Researcher: The target is the serine-protein kinase RsbW from Mycobacteriales.

Target sequence: MATLFGGDDSRTDSSISTAGARMEELLFTDEPADADRASELRRELGDWLNELGVDPDRAYDVVLATYEAIANSVEHAYRDHTDRGTLDIRVLCGAQGRIDVKVTDRGDWATRNSDPNRGRGVPLMRALADTAAVTSDQNGTTVHMIWDAIGTS

Starting minibinder: PVEQYKAILESVPPINDEQFELYPGWFERRGLSDEELIELFREVGRAIGAEEKYREYEARIRAR

Predicted complex (target, then binder):
């Protein structure tokens, strides 16, 4: 990756419209699933939420929960693979603080080892987000988390 | 709710340093004092068999 100016080239921001409402989107695509990159992605997400003016307490919950999902991909999804895998992160920020996060990997972290739900961070994700769902199959795992809009100004 | 989240931490593998950058702030936003946070990490470390690592975390909280 070439560092050109400002150090933000690892991130893609966009605005999209849904039913006439503007939503901000942050995409990280085909990111290497390793610990150093996970730390960078966490910080980039935090900076993005701050730039948008997201309530600091909500931003904290979003960053923590999203890092749990990324960490699962780094530590567990690819443990038996010879090559490191990749992960995608899609974050939407809409009106009144509504936030939608998807973290997708292409590994096998959910049930392959007969491991109980230890180390997955799923219970914390469910406690931090208003909605948290994990879908895992032979093709990969998607974590989808939603923080509902606050409802007033 | 603190007790619920403490139980969650007791049900997962030991948190790493990056997670430790985040979890104390989360509990503090729920009203835990530094002393309460130190006790929480001590109890979690004992429950999951990671006492040495979590003593490092206790020390980092004290140094803040």
């Amino acid at each position: 990756m070439a560092t050109l100016f400002g150090g933000d080239d690892s991130r893609t921001d966009s605005s999209i419209s849904t039913a006439g409402a503007r939503m901000e989107e942050l995409l990280f695509t085909d990111e290497p699933a390793d610990a150093d990159r996970a730390s960078e992605l966490r910080r980039e997400l935090g900076d993005w939420l701050n730039e948008l003016g997201v309530d600091p307490d909500r931003a904290y919950d979003v960053v923590l929960a999203t890092y749990e999902a990324i960490a699962n991909s780094v530590e567990h999804a690819y443990r038996d693979h010879t090559d490191r895998g990749t992960l995608d992160i899609r974050v939407l920020c809409g009106a009144q603080g509504r936030i939608d996060v998807k973290v997708t990997d292409r590994g096998d972290w959910a049930t392959r080892n007969s491991d109980p739900n230890r180390g997955r961070g799923v219970p914390l994700m469910r406690a931090l987000a208003d909605t948290a769902a994990v879908t895992s199959d032979q093709n990969g795992t998607t974590v989808h988390m939603i923080w509902d809009a606050i409802g007033t100004s | 709710p603190v007790e619920q989240y403490k139980a969650i931490l007791e049900s997962v593998p030991p948190i790493n340093d990056e997670q430790f950058e985040l979890y104390p702030g989360w509990f503090e936003r729920r009203g835990l004092s530094d002393e309460e946070l130190i006790e929480l990490f001590r109890e979690v470390g004992r429950a999951i068999g990671a006492e040495e690592k979590y003593r490092e975390y206790e020390a980092r909280i004290r140094a803040r």

Modeller: All the structures and binding changes here are computer predictions, not measurements.

Researcher: The first trial pairs E21R and L22W in binder helix 2. Glu21 grazes the target's Tyr60, while Leu22 rests against target Arg42, Leu64 and Tyr67 and makes a backbone hydrogen bond to Tyr60. Would the pair be a gain or a loss for binding?

Modeller: A predicted loss, so the starting design remains the incumbent, our best so far. The variant cannot be placed reliably. Tryptophan may be too bulky for the leucine's site, though E21R could also contribute.

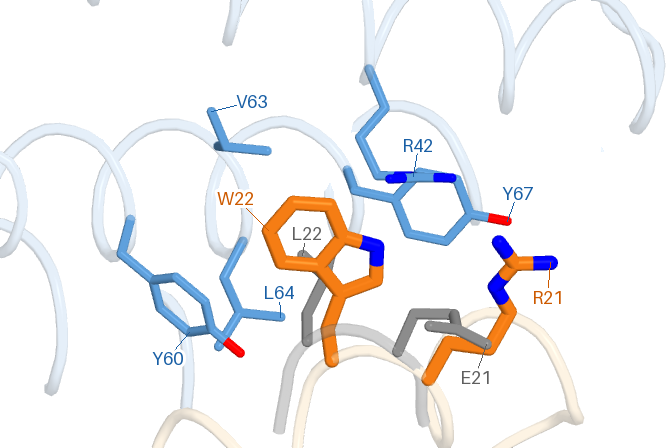
L22W and E21R near target Arg42, Tyr60, Leu64 and Tyr67, with old side chains gray, new ones orange and target residues blue. Only one of the repeated predictions is pictured each time, with dashes for its possible hydrogen bonds; some don't hold up in repeat predictions, and the text doesn't count them.

Researcher: Next come E21Q and R29I. Arg29, also in helix 2, forms a salt bridge with the target's Asp57 and leans on its Tyr60. Do they make this a weaker binder?

Modeller: Yes, far weaker in the prediction, with no trustworthy placement. Isoleucine cannot form that salt bridge, a plausible cause, but the mutations are not separated. Both are dropped.

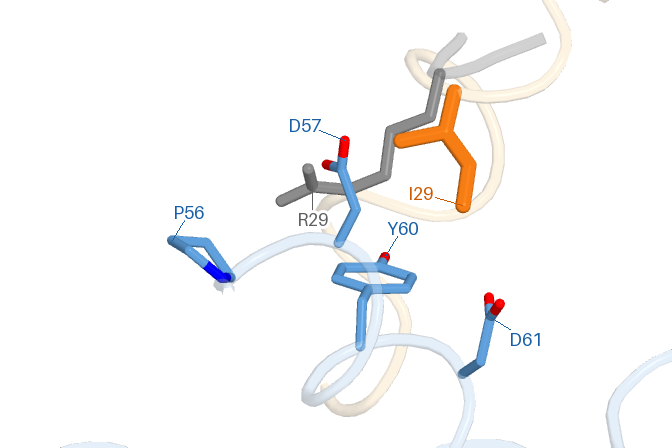
R29I, overlaid on the earlier pose, near target Asp57, Tyr60 and Asp61.

Researcher: Binder Pro24, in helix 2, has no lasting contact with the target. Can you tell me whether P24L improves or worsens binding?

Modeller: It improves predicted binding and gives a new incumbent. Leu24 stays clear of the target too, so contacts don't explain it. Proline disrupts helical hydrogen bonding, and leucine may steady the helix.

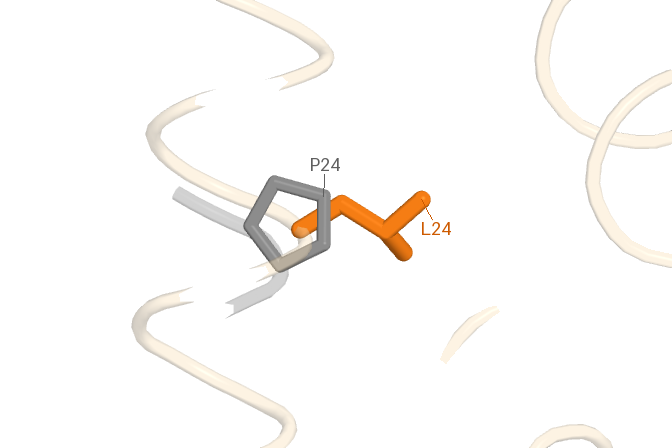
P24L, with no target residue close enough to draw.

Researcher: Binder Tyr23, in helix 2, lies against target Leu64 and Leu124 and hydrogen-bonds to Glu68. Arg29 pairs with target Asp57. Say whether Y23L with R29N hurts or helps.

Modeller: It hurts predicted binding badly, leaving no dependable pose, and the incumbent stays. Leucine cannot make the hydrogen bond and asparagine lacks the charge for the salt bridge; either could matter.

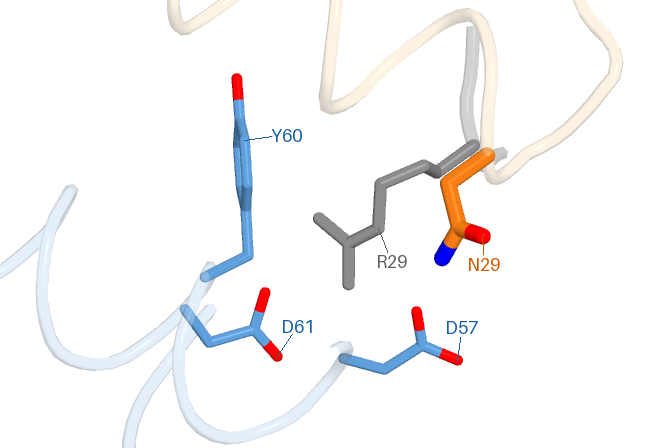
R29N, overlaid on the earlier pose, near target Asp57, Tyr60 and Asp61.

Researcher: In binder helix 1, Ala7 makes no consistent contact and Val12 only brushes target Glu68 and Gly121. Do A7R and V12L weaken the interaction?

Modeller: No, the modelled interaction tightens, and both join the incumbent. Arg7 stays off the target and Leu12 brushes the same residues, so the contacts offer no explanation or way to divide the credit.

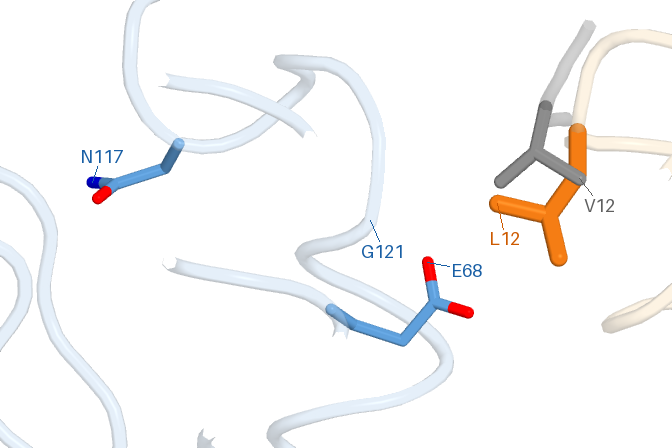
V12L near target Glu68, Asn117 and Gly121.

Researcher: Binder Glu18, in helix 2, hydrogen-bonds to target Ser39, forms a salt bridge with Arg42, and nestles against both and Tyr67. Should I prioritize E18D?

Modeller: No, predicted binding falls, so Glu18 stays. Aspartate keeps the hydrogen bond and salt bridge but loses the packing. Being one carbon shorter, it probably fills the site less well.

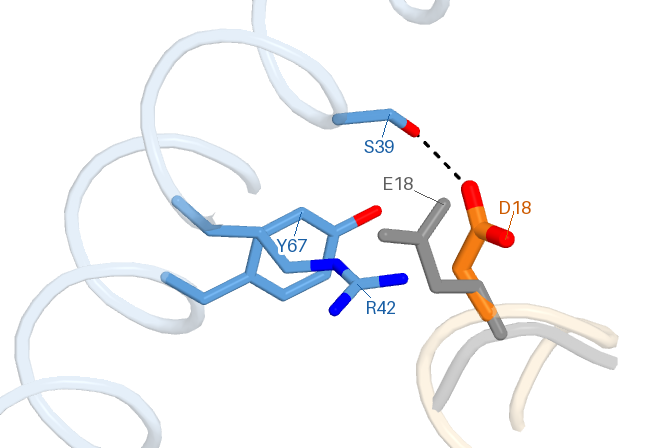
E18D near target Ser39, Arg42 and Tyr67.

Researcher: Binder Tyr23 touches target Leu64, Glu68 and Leu124, with a hydrogen bond to Glu68. Would Y23H be a gain or a loss?

Modeller: A large predicted gain, making this the incumbent. His23 keeps the Glu68 bond and the Leu124 contact. Binder Trp26 loses target Leu124, but binder Tyr5 now reaches target Leu124 and Leu128, and binder Leu12 reaches target Arg120. The smaller ring may let helix 1 settle closer.

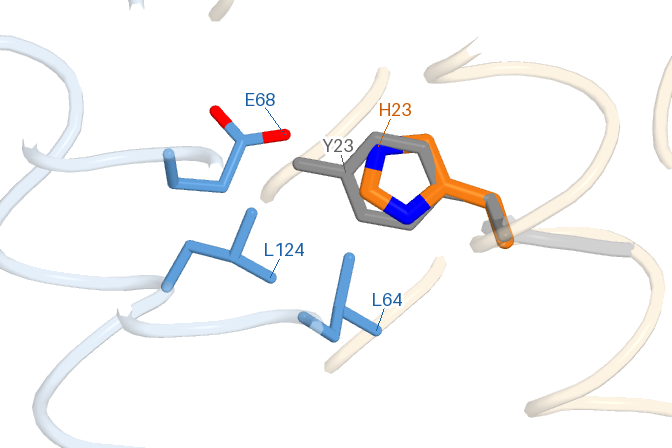
Y23H near target Leu64, Glu68 and Leu124.

Researcher: Binder Glu18 and Arg29 form salt bridges with target Arg42 and Asp57, respectively. Do E18Q and R29K make a weaker binder?

Modeller: Yes, much weaker as modelled, and neither is kept. Lys29 preserves its salt bridge, while Gln18 holds target Arg42 by only a hydrogen bond. Binder Leu12 and Gly25 also lose contacts. The missing negative charge is my main suspect, though it is not isolated.

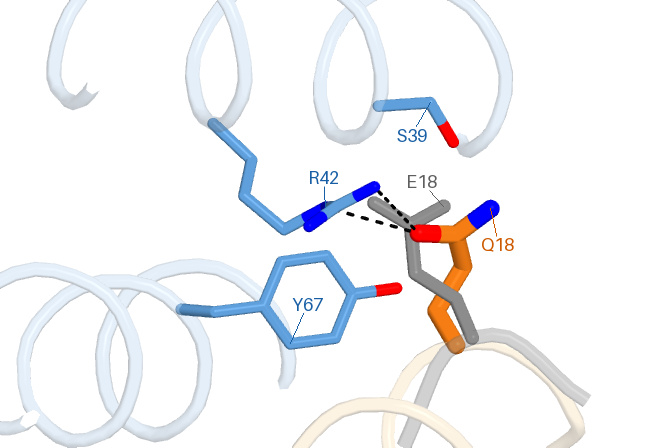
E18Q near target Ser39, Arg42 and Tyr67.

Researcher: Binder Gly25, in helix 2, makes a backbone hydrogen bond with target Tyr60. Does G25E improve or worsen binding?

Modeller: It worsens predicted binding sharply, so glycine stays. Glu25 presses against Tyr60 in place of that bond. A side chain here may crowd the ring, or bring unwelcome negative charge toward the target's Asp57 and Asp61.

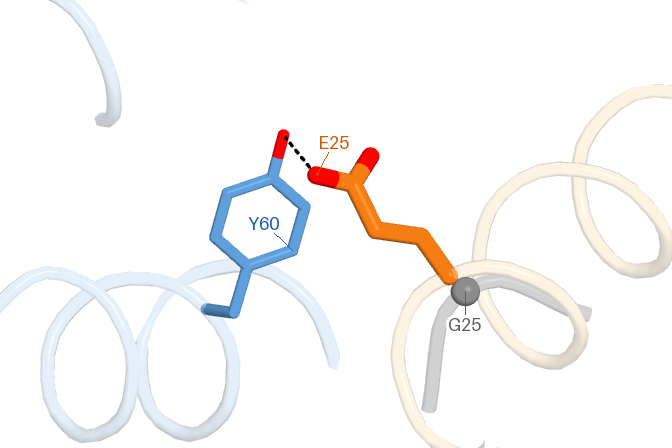
G25E beside target Tyr60.

Researcher: In helix 2, binder Gln19 and His23 both hydrogen-bond to target Glu68, and they touch target Tyr67 and Leu124, respectively. Say whether Q19L with H23T hurts or helps.

Modeller: It hurts in the prediction, and the incumbent stands. Leu19 contacts target Tyr67, Glu68 and Leu124, while Thr23 only skims Leu64 and Leu124. The binder shifts, and its Tyr5 and Ile8 lose hydrophobic contacts. Both bonds to Glu68 disappear, which suggests that acid needs a polar partner.

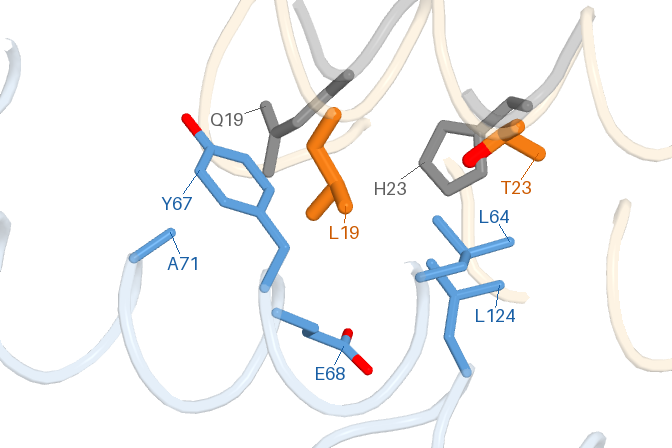
Q19L and H23T near target Leu64, Tyr67, Glu68 and Leu124.

Researcher: Binder Pro13, in the loop after helix 1, sits against target Arg120. Does P13W weaken the interaction?

Modeller: Yes, the computed interaction weakens, so proline stays. Trp13 hardly meets Arg120, although binder Pro14 gains a backbone hydrogen bond to it. The large ring seems to find nothing to fill.

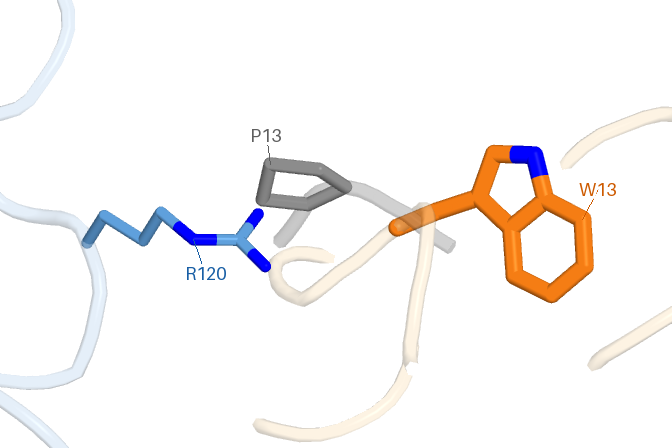
P13W beside target Arg120.

Researcher: Binder His23 engages target Glu68 and Leu124, and Leu24 is off the interface. Should I prioritize H23Y with L24A?

Modeller: No, expected binding falls and the incumbent stays. Tyr23 keeps both contacts and adds target Leu64, but binder Leu12 loses target Arg120 and binder Gly25 loses target Tyr60. That fits the earlier preference for histidine, though Ala24, still out of contact, may contribute.

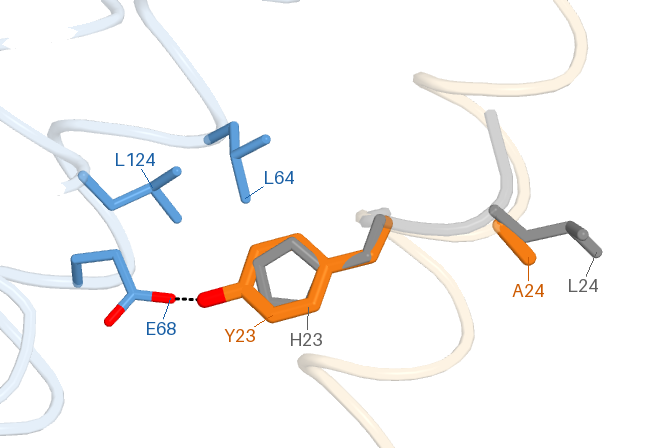
H23Y and L24A, with target Leu64, Glu68 and Leu124.

Researcher: Back to binder Pro13, resting on target Arg120. Would P13F be a gain or a loss?

Modeller: A predicted loss, and it is set aside. Phe13 merely grazes Arg120. Binder Leu12 and Pro14 gain backbone bonds to that arginine, but Leu12 stops packing against it, and binder Tyr5 loses target Leu128. Again, a large aromatic seems ill suited to this loop.

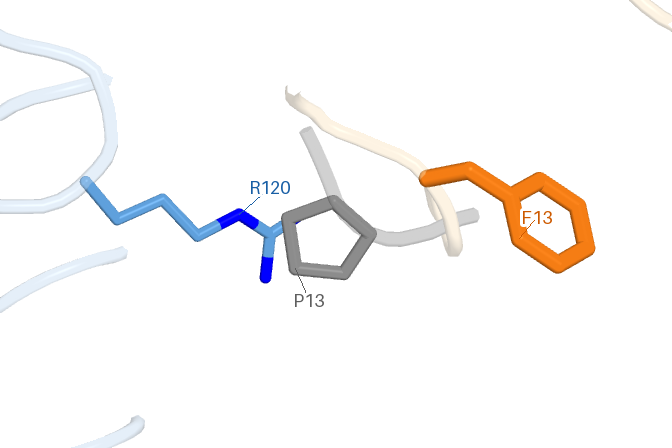
P13F beside target Arg120.

Researcher: Binder Glu18 and Leu22 both touch target Arg42 and Tyr67, and Leu22 also meets Leu64 and Tyr60. Do E18Q and L22F make a weaker binder?

Modeller: Yes, far weaker by prediction, with no credible pose, so the incumbent holds. Removing a charge and adding bulk beside it could each disturb this patch.

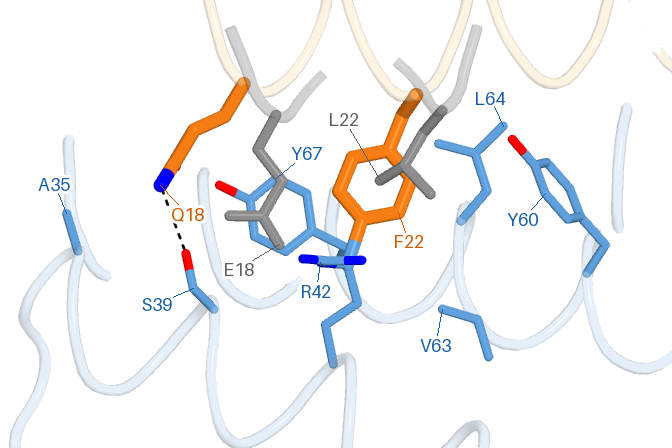
L22F and E18Q near target Ser39, Arg42, Leu64 and Tyr67.

Researcher: Binder Tyr5, in helix 1, covers target Leu124 and Leu128. Can you tell me whether Y5R improves or worsens binding?

Modeller: It greatly worsens modelled binding, so tyrosine stays. Arg5 gains a salt bridge with target Asp61 and keeps Leu128, but loses Leu124. The charge pair apparently cannot replace an aromatic ring over those leucines.

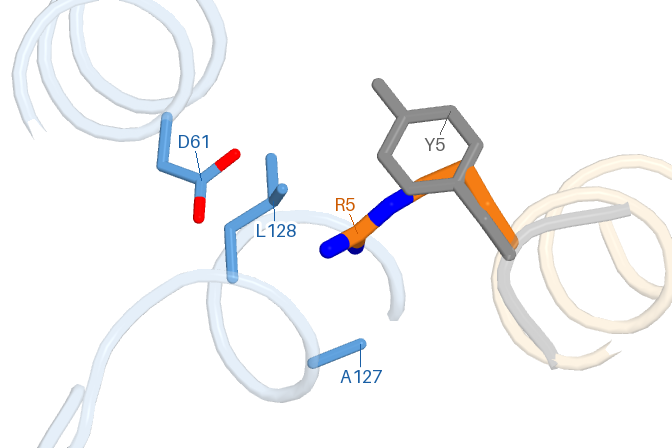
Y5R near target Asp61, Ala127 and Leu128, with the old binder overlaid on the new pose.

Researcher: Binder Pro13 touches target Arg120, and Leu22 sits among target Arg42, Leu64 and Tyr67. Say whether P13D with L22F hurts or helps.

Modeller: It hurts predicted binding severely, and both are discarded. Asp13 finds no stable partner. Phe22 trades target Tyr67 for Val63, while binder Glu18 and Gln19 lose packing against target Ser39 and Tyr67, respectively. The ring may push its neighbours aside, though P13D could share the blame.

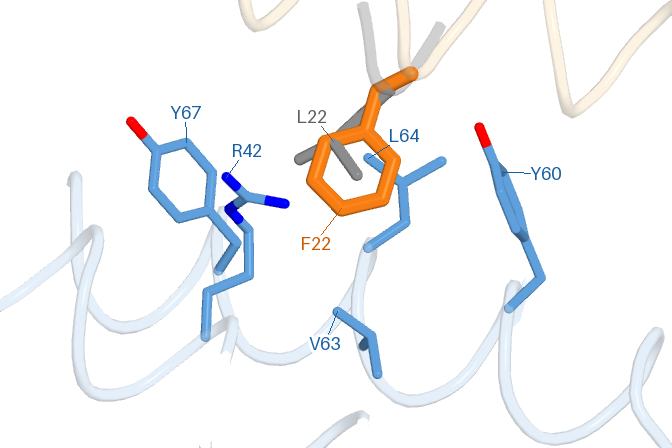
L22F near target Arg42, Tyr60, Val63, Leu64 and Tyr67.

Researcher: Binder Ile8, in helix 1, contacts target Pro123 and Leu124, and Pro13 contacts target Arg120. Do I8L and P13G weaken the interaction?

Modeller: No, it is predicted to tighten, and both enter the incumbent. Leu8 keeps the same partners, while Gly13 lets go of Arg120. Binder Leu12 and Pro14 gain backbone bonds to that arginine, and binder Gly25 loses its bond to target Tyr60. Those changes also accompany P13F, so they cannot explain the gain alone. Leucine may fit better, or glycine may relax the loop.

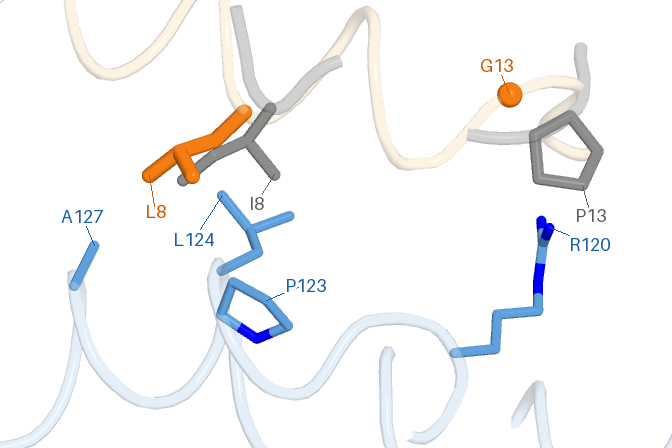
I8L and P13G near target Arg120, Pro123, Leu124 and Ala127.

Researcher: Binder Glu18 still pairs with target Arg42, and Arg29 with target Asp57. Should I prioritize E18Y with R29E?

Modeller: No, predicted binding falls steeply and the pose becomes uncertain, so the incumbent remains. Neither salt bridge is possible, and Glu29 would probably repel Asp57.

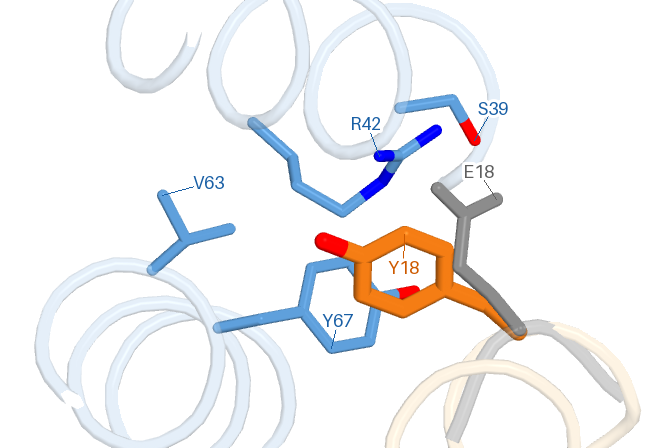
E18Y, overlaid on the earlier pose, near target Ser39, Arg42, Val63 and Tyr67.

Researcher: Binder Asn16, in the loop before helix 2, hydrogen-bonds to target Tyr67 and Glu75. Would N16Q be a gain or a loss?

Modeller: A predicted loss, so asparagine stays. Gln16 loses both bonds and only brushes Glu75. The extra carbon probably carries the amide out of position.

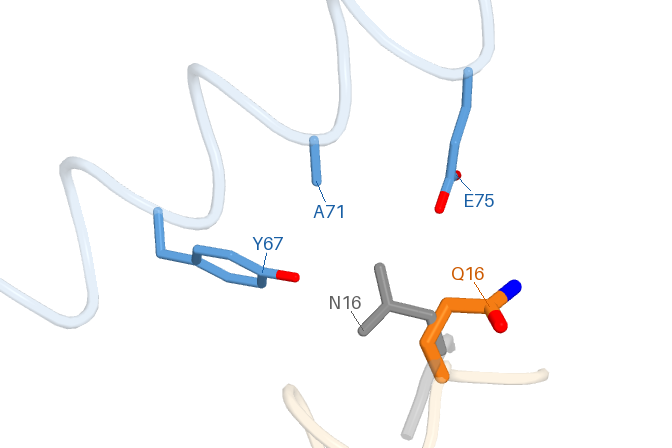
N16Q near target Tyr67, Ala71 and Glu75.

Researcher: Which design comes out best, and what does this target want?

Modeller: The best carries A7R, I8L, V12L, P13G, Y23H and P24L. It is predicted to bind far better than the start, with a confidently modelled interface.

Final sequence: PVEQYKRLLESLGPINDEQFELHLGWFERRGLSDEELIELFREVGRAIGAEEKYREYEARIRAR

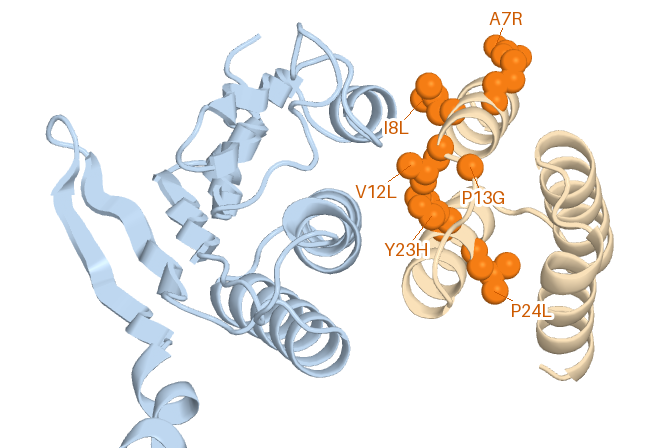
The final complex, with the target pale blue, the binder pale orange and side chains that differ from the start as orange spheres.

Modeller: The predictions favor a hydrophobic centre with polar partners of the right length around it. Binder Tyr5, Leu8, Leu22 and Trp26 cover the target's Leu64, Tyr67, Pro123, Leu124 and Leu128, and Trp26 also hydrogen-bonds to target Tyr60 and Asp61. Binder Gln19 and the compact His23 supply hydrogen bonds to target Glu68, and the short Asn16 does so for target Tyr67 and Glu75. Binder Glu18 answers target Arg42 and Ser39, and binder Arg29 answers target Asp57, though Arg29 is never changed alone. The binder's backbone at 12 and 14 holds target Arg120, and leucine beats proline at 24, within the helix.

On the binder, the predictions argue against arginine at 5, large aromatics at 13, a longer amide at 16, a shorter acid at 18 and glutamate at 25. From paired mutations only, they also discourage aromatics at 22 and removing the charge at 18 or 29.